Scientist: How does a helical binder cover a strand surface where greasy side chains lie among polar and charged ones? The target is acyloxyacyl hydrolase from Pontibrevibacter nitratireducens, possibly just one domain of it.

Target sequence: MKTLHFIAVLGFATSVAASAASAQNWTFGLGTDGAYSSDEQQAASLEGVWTDAPRGTFAGFDYGWGAGFEVDADGDVWAGAGLHAQRDFDAVRLSLSIMPGLYEAGTSDTELGGPVEIRSRLGVSVAAGQGRLGLSYAHISNGGLYDDNPGKNAAYLTYGWAY

Starting 82-residue minibinder: SEELRELAEKVVDMFFDLFEVLNDLADRIFRLAAKIFAGKKPSEEEIREILETIKELDKKADDLLKAVSEFYELVEEEAEEQ

Computed backbone of the complex, before any changes:
């Protein structure tokens, strides 16, 4: 019996365990800003969220590092990094993140009070195919860091996968 | 169906309730971080408020997850009936 079979089994078991317990993910969403509020002017929007394997568990959530970006049809751009957390129940995954970052208004002249902005994101997803299909809602705010804090919301239909 | 619509409305309400708590937590953390960066100490009350907000997040997240799961199961049941 070759030691190669043992190493291969151990490597597979390690890979499976890592995938089952923790995995890096990409999630992409297409949607619009202002989807919740009828008074906001809507623009098509794209989000991308990367999450690292969880670092630990706190308050019932598996948390770790994350990074993301948001761009809309008006050329508004946000990008940042911070914390991501998730919790599963049955087939449903709840995902949340808090990521400080930088924002630049495009042609819409949508001013948010300053360039340093924090993005809060809440998403729900279910397994679909080789990944997860879901919905997300995100808010960009300066958290009171500047005098003016109008904020910006967006909603997305999302698909994500572990790699 | 009326049952599906009522549950969906409840899930949406719970989702935005949780989202508001998440936003509040993010703002509190960001203000605390800014205070520490300026060389100031956070108060015990500020820390307590963050911990209380995390506890609220935990409860609302659990409730929402269960509601979304129930909604998903109902969708599957009604699709099978069609």
């Amino acid at each position: 019996m070759k030691t190669l079979h043992f190493i291969a089994v151990l490597g597979f078991a390690t890979s499976v365990a890592a995938s089952a317990a923790s995995a890096q993910n990409w999630t992409f969403g297409l949607g619009t800003d202002g989807a919740y509020s009828s008074d906001e002017q809507q623009a098509a929007s794209l989000e991308g969220v990367w999450t690292d394997a969880p670092r630990g568990t706190f308050a019932g959530f598996d948390y770790g590092w994350g990074a993301g970006f948001e761009v809309d049809a008006d050329g508004d751009v946000w990008a940042g990094a911070g914390l991501h957390a998730q919790r599963d129940f049955d087939a449903v995954r709840l995902s949340l993140s808090i990521m400080p970052g930088l924002y630049e208004a495009g042609t819409s002249d949508t001013e948010l009070g300053g360039p340093v902005e924090i993005r809060s994101r809440l998403g729900v997803s279910v397994a679909a195919g080789q990944g997860r299909l879901g919905l997300s809602y995100a808010h960009i705010s300066n958290g009171g860091l500047y005098d003016d804090n109008p904020g910006k919301n967006a909603a997305y239909l999302t698909y994500g996968w572990a790699y | 169906s009326e049952e599906l619509r009522e549950l969906a409305e409840k899930v949406v309400d719970m989702f935005f309730d949780l989202f508001e708590v998440l936003n509040d937590l993010a703002d509190r953390i960001f203000r605390l971080a800014a205070k520490i960066f300026a060389g100031k100490k956070p108060s015990e009350e500020e820390i307590r408020e963050i911990l209380e907000t995390i506890k609220e997040l935990d409860k609302k997240a659990d409730d929402l997850l269960k509601a979304v799961s129930e909604f998903y199961e109902l969708v599957e049941e009604e699709a099978e009936e069609q």

Colleague: It lays two helices against the strands and neighboring loops. All structures and binding effects here are model predictions, and experiments might disagree.

Scientist: I'm thinking about K66→Y in the binder's second helix. Worth it?

Colleague: Probably not; binding is predicted to fall. The lysine rests against target F89, while tyrosine only grazes it, so the ring seems to add little useful contact. K66 stays.

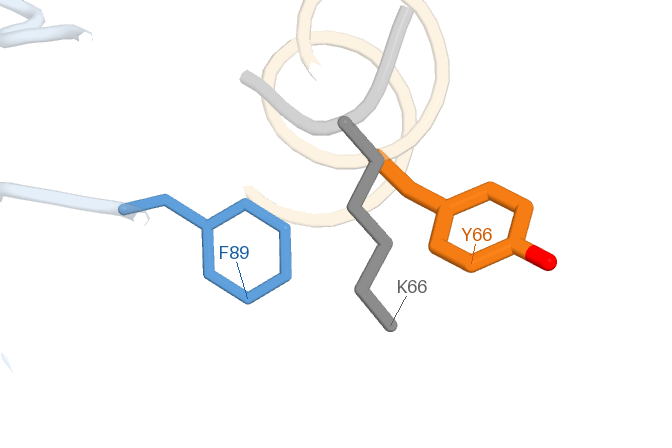
Binder K66→Y beside target F89, with the old side chain gray, the new one orange and target residues blue. Dashes in these pictures mark polar contacts in a single prediction; the text counts only contacts that most of the models share.

Scientist: Should I expect L57→K to boost binding?

Colleague: No, expect a steep decline. Binder L57, in the second helix, meets target L96, and the lysine variant has no reliable placement. Burying a charge against leucine is probably costly.

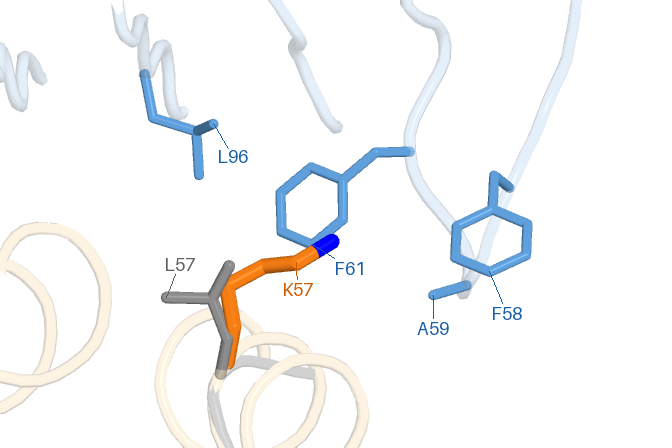
L57→K overlaid on the earlier pose, with target F58, A59, F61 and L96.

Scientist: Would F16→L, in the first helix, be a gain or a loss?

Colleague: Neither, by prediction. Leucine touches target Y36 and Y137 just as phenylalanine does, so the ring looks dispensable. Binder D27 also gains a hydrogen bond to target S141, but the best design so far keeps F16.

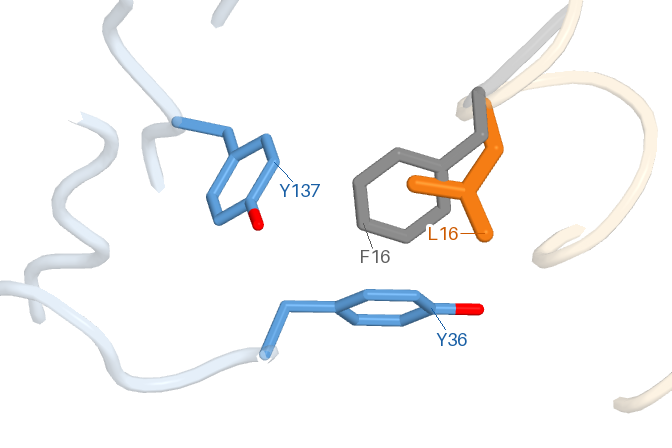
F16→L with target Y36 and Y137.

Scientist: Is A61→L worth a try?

Colleague: Probably not; predicted binding drops sharply. Binder A61, in the second helix, sits against the target's F61. With leucine the complex becomes uncertain, which suggests too little room.

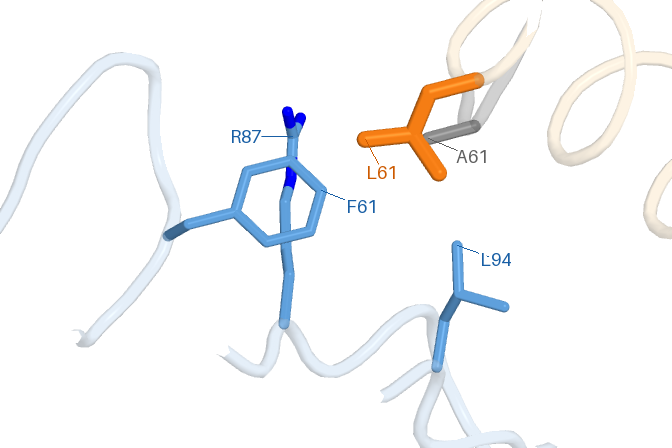
A61→L with target F61, R87 and L94.

Scientist: Should L18→W together with K66→V improve binding?

Colleague: No, a large decline is likely. Binder L18, in the first helix, contacts target L94 and L122, and K66 contacts target F89. No dependable pose emerges. Tryptophan may crowd the leucines, but this step can't separate the mutations.

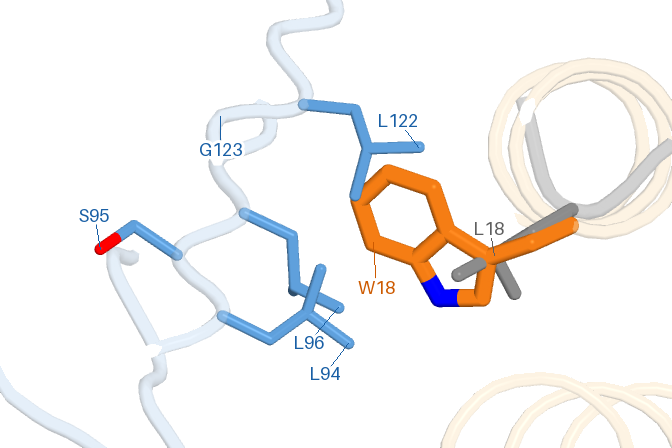
L18→W overlaid on the earlier pose, with target L94, S95, L96, L122 and G123.

Scientist: Is A61→K a gain or a loss?

Colleague: A heavy predicted loss, with no convincing complex. Lysine would put bulk and charge where alanine's methyl meets target F61.

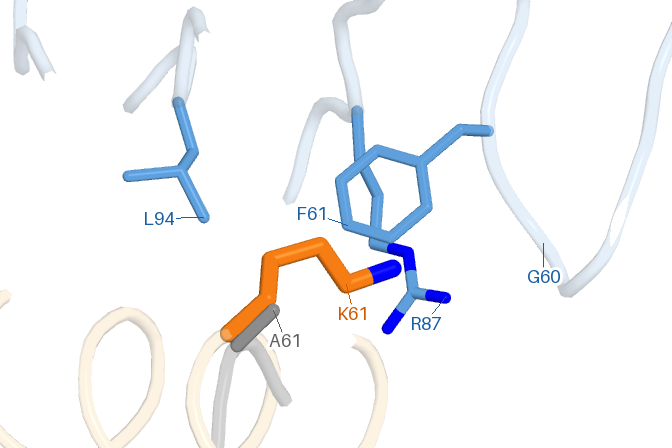
A61→K overlaid on the earlier pose, with target G60, F61, R87 and L94.

Scientist: What about F19→L? Worth making?

Colleague: Probably not; binding is predicted to fall a long way. From the first helix, F19 spans target L122, Y137, A138 and H139. The leucine variant has no secure placement, perhaps because it can't cover that broad patch.

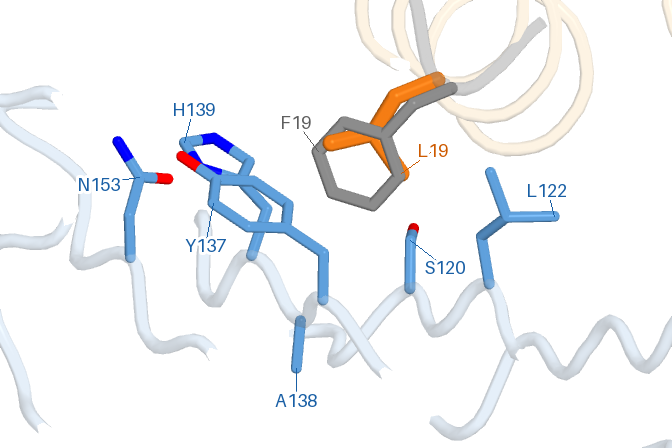
F19→L with target S120, L122, Y137, A138, H139 and N153.

Scientist: Can I expect a boost from F30→K?

Colleague: No, expect a major decline. F30, late in the first helix, lies against target V116, I118, N142 and L145. Lysine leaves the pose unresolved, plausibly because this mostly greasy patch accommodates charge poorly.

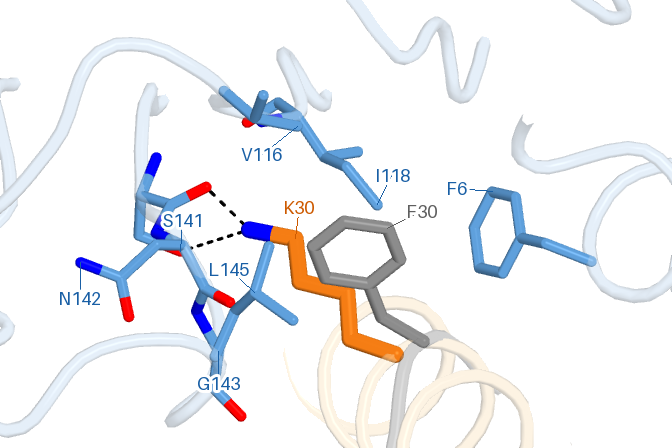
F30→K with target F6, V116, I118, S141, N142, G143 and L145.

Scientist: Would F15→L with R31→A help or hurt?

Colleague: Hurt badly, the predictions say. Both are in the first helix, where F15 covers target L122, V124 and Y137, and R31 brushes target G143. The variant can't be placed reliably. Losing the ring may matter, but either mutation could be responsible.

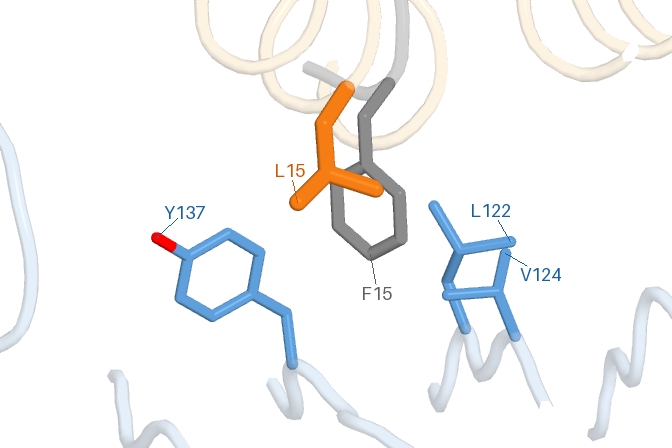
F15→L with target L122, V124 and Y137.

Scientist: I'm considering A61→R. Worth it?

Colleague: Probably not; a large drop is predicted, again without a trustworthy pose. Since uncharged leucine also fares poorly, size is the simplest shared explanation for the results opposite target F61. The starting design remains the best design so far.

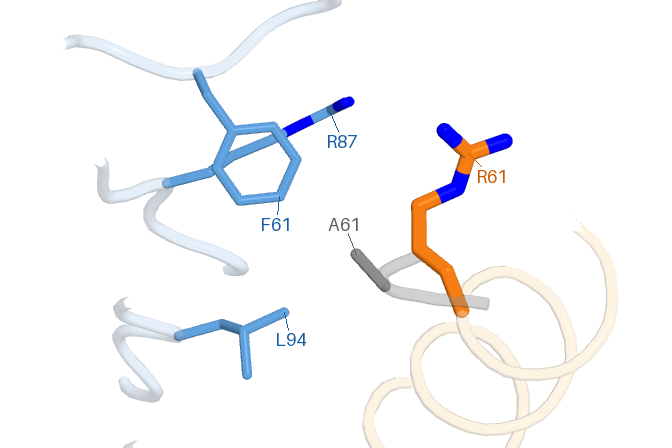
A61→R with target F61, R87 and L94.

Scientist: Should I expect D58→L to strengthen binding?

Colleague: Yes, a boost is likely. In the second helix, D58 makes a salt bridge and a backbone hydrogen bond with target R87. Leucine instead leans on target A59 and F61, and that nonpolar contact apparently outweighs the ion pair.

Elsewhere, binder D27 gains a hydrogen bond to target S141, and binder F30 and A34 reach target E117 and L145, respectively. Binder I54, L65 and K66 lose touch with target F58, V92 and F89, in that order. This becomes the best design so far.

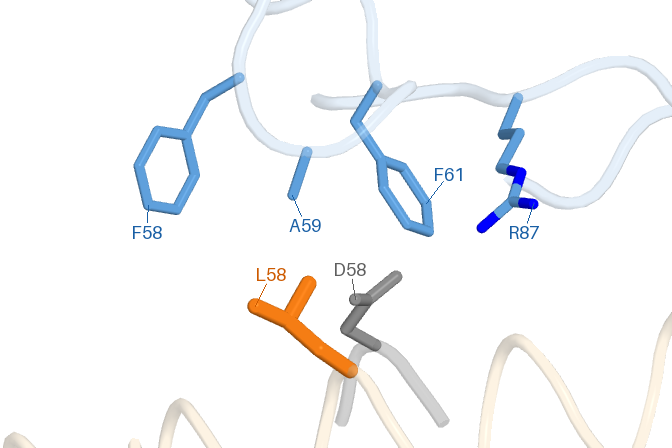
D58→L with target F58, A59, F61 and R87.

Scientist: On that design, is F30→L plus Y72→M a gain or a loss?

Colleague: A predicted gain. Binder L30 keeps target I118, N142 and L145 but gives up the ring's contacts with P100, V116 and E117. In the second helix, Y72 has no steady partner by now, and methionine just skims target V92. The contacts don't explain the gain, and neither mutation can take sole credit. Both carry forward.

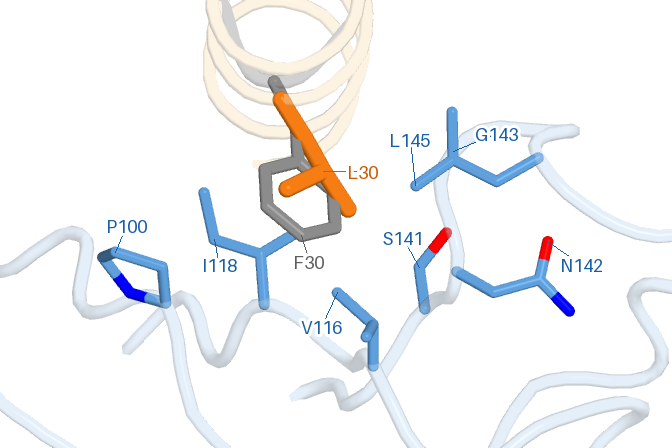
F30→L with target P100, V116, I118, S141, N142, G143 and L145.

Scientist: Is D27→G with R31→Q worthwhile?

Colleague: Probably not; computed binding falls steeply. Binder D27 hydrogen-bonds to target S141, and R31 to the backbone of target G143. The variant has no credible pose. It may miss those bonds, or glycine may loosen the first helix.

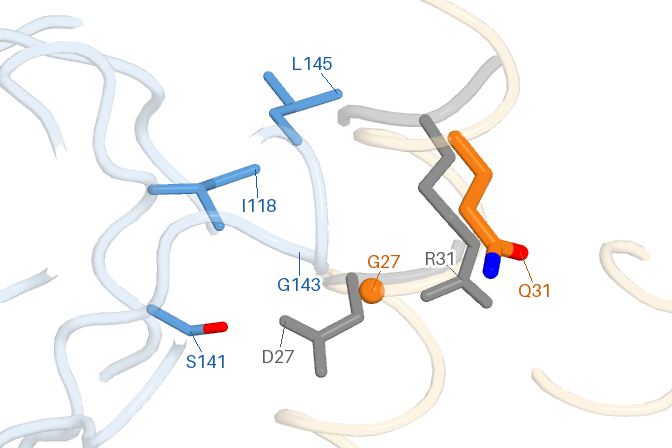
D27→G and R31→Q overlaid on the earlier pose, with target I118, S141, G143 and L145.

Scientist: Should L30→Y boost binding?

Colleague: No, expect a sharp decline. Leucine nestles against target I118, N142 and L145, whereas tyrosine leaves the placement in doubt. Phenylalanine fits here in earlier designs, so the hydroxyl's polarity or extra length may be the trouble.

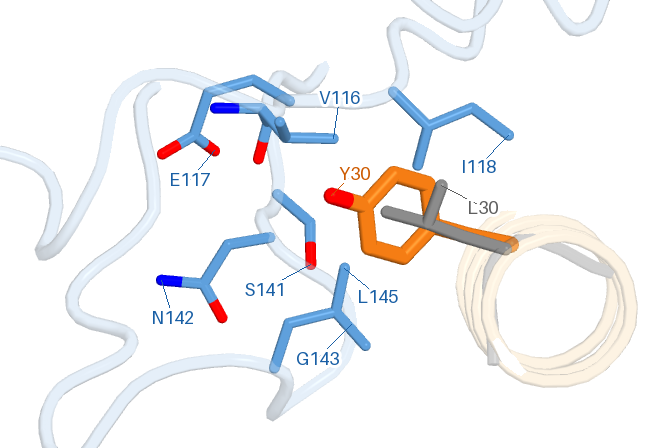
L30→Y overlaid on the earlier pose, with target V116, E117, I118, S141, N142, G143 and L145.

Scientist: Would L18→A be a gain or a loss?

Colleague: A gain, as modelled. Leucine contacts target L94 and L122, while alanine only brushes L122. Binder L64 now reaches target L94, and L65 adds target D88 and V92. Binder F15, L22 and L58 lose target V124, L96 and A59, respectively. The smaller residue may let the helices settle differently. A18 joins the best design so far.

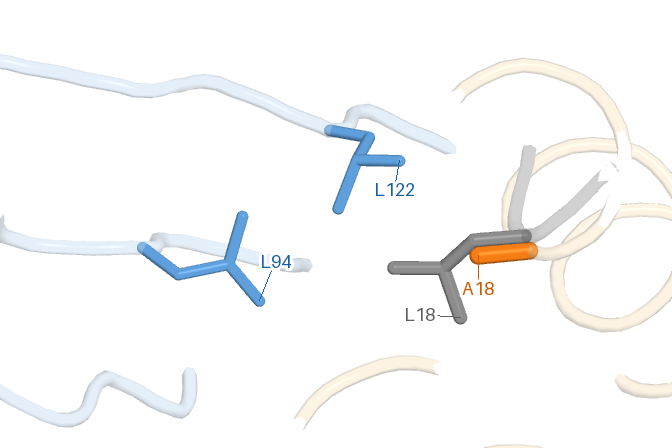
L18→A with target L94 and L122.

Scientist: How about D62→E? Worth it?

Colleague: Not for binding; no real change is expected. Either acid in this second-helix position forms a salt bridge with target R87, and glutamate's added contact with it brings no evident benefit. D62 stays.

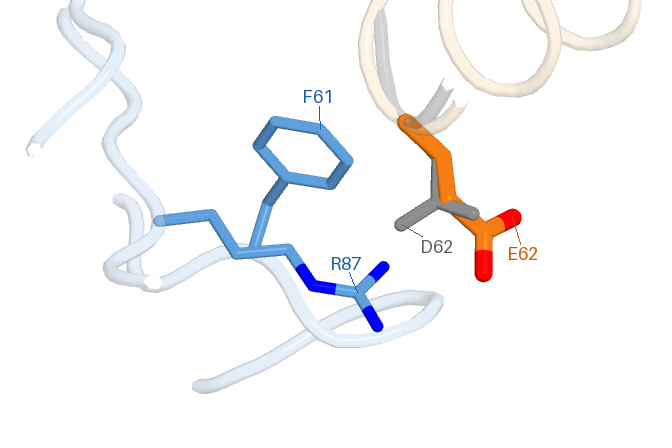
D62→E with target F61 and R87.

Scientist: Should I expect L22→Y with K66→L to improve binding?

Colleague: No, a large decline is predicted. Binder L22, midway along the first helix, meets target I98, S120 and R121, and K66 is back against target F89. The variant finds no dependable pose. Tyrosine may be too bulky, though the lysine's loss could also contribute.

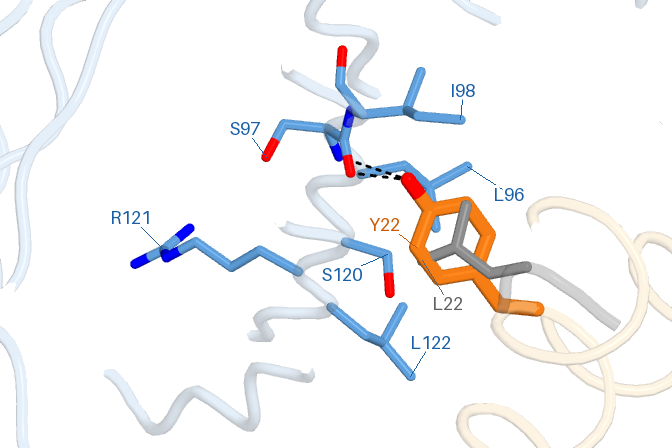
L22→Y overlaid on the earlier pose, with target L96, S97, I98, S120, R121 and L122.

Scientist: Which design comes out best overall?

Colleague: The one with L18→A, F30→L, D58→L and Y72→M. It has a confidently modelled interface and is predicted to bind far better than the start.

Final sequence: SEELRELAEKVVDMFFDAFEVLNDLADRILRLAAKIFAGKKPSEEEIREILETIKELLKKADDLLKAVSEFMELVEEEAEEQ

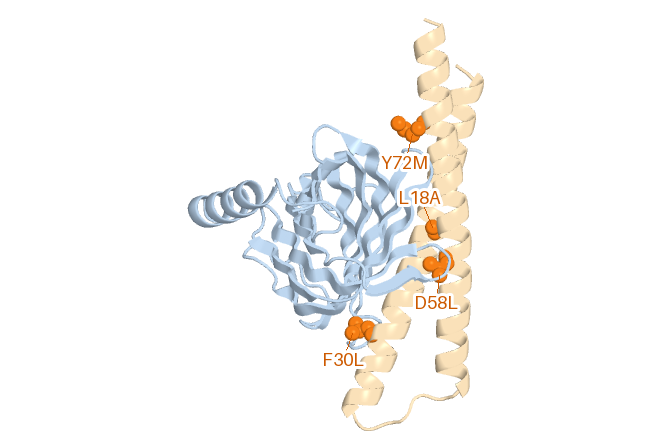
The final complex, with the target pale blue, the binder pale orange and side chains that differ from the start as orange spheres.

Scientist: So what does this target want from a binder?

Colleague: The predictions favor a closely fitted nonpolar face. On the binder's first helix, that means phenylalanine at 19, a hydrophobic residue at 16, alanine at 18, and leucine or phenylalanine at 30. F15 and L22 also carry the interface, though they change only in paired mutations. The second helix favors leucine at 57 and 58 and alanine at 61, with L65 spread over the target's strands.

Polar links accompany that face, though their individual value is untested: binder N23 to target S120, D27 to S141, R31 to G143, an acid at 62 to R87, and S69 to D90. The predictions argue against bulk at binder position 61, lysine at 30 or 57, tyrosine at 30 or 66, and shrinking F19 to leucine.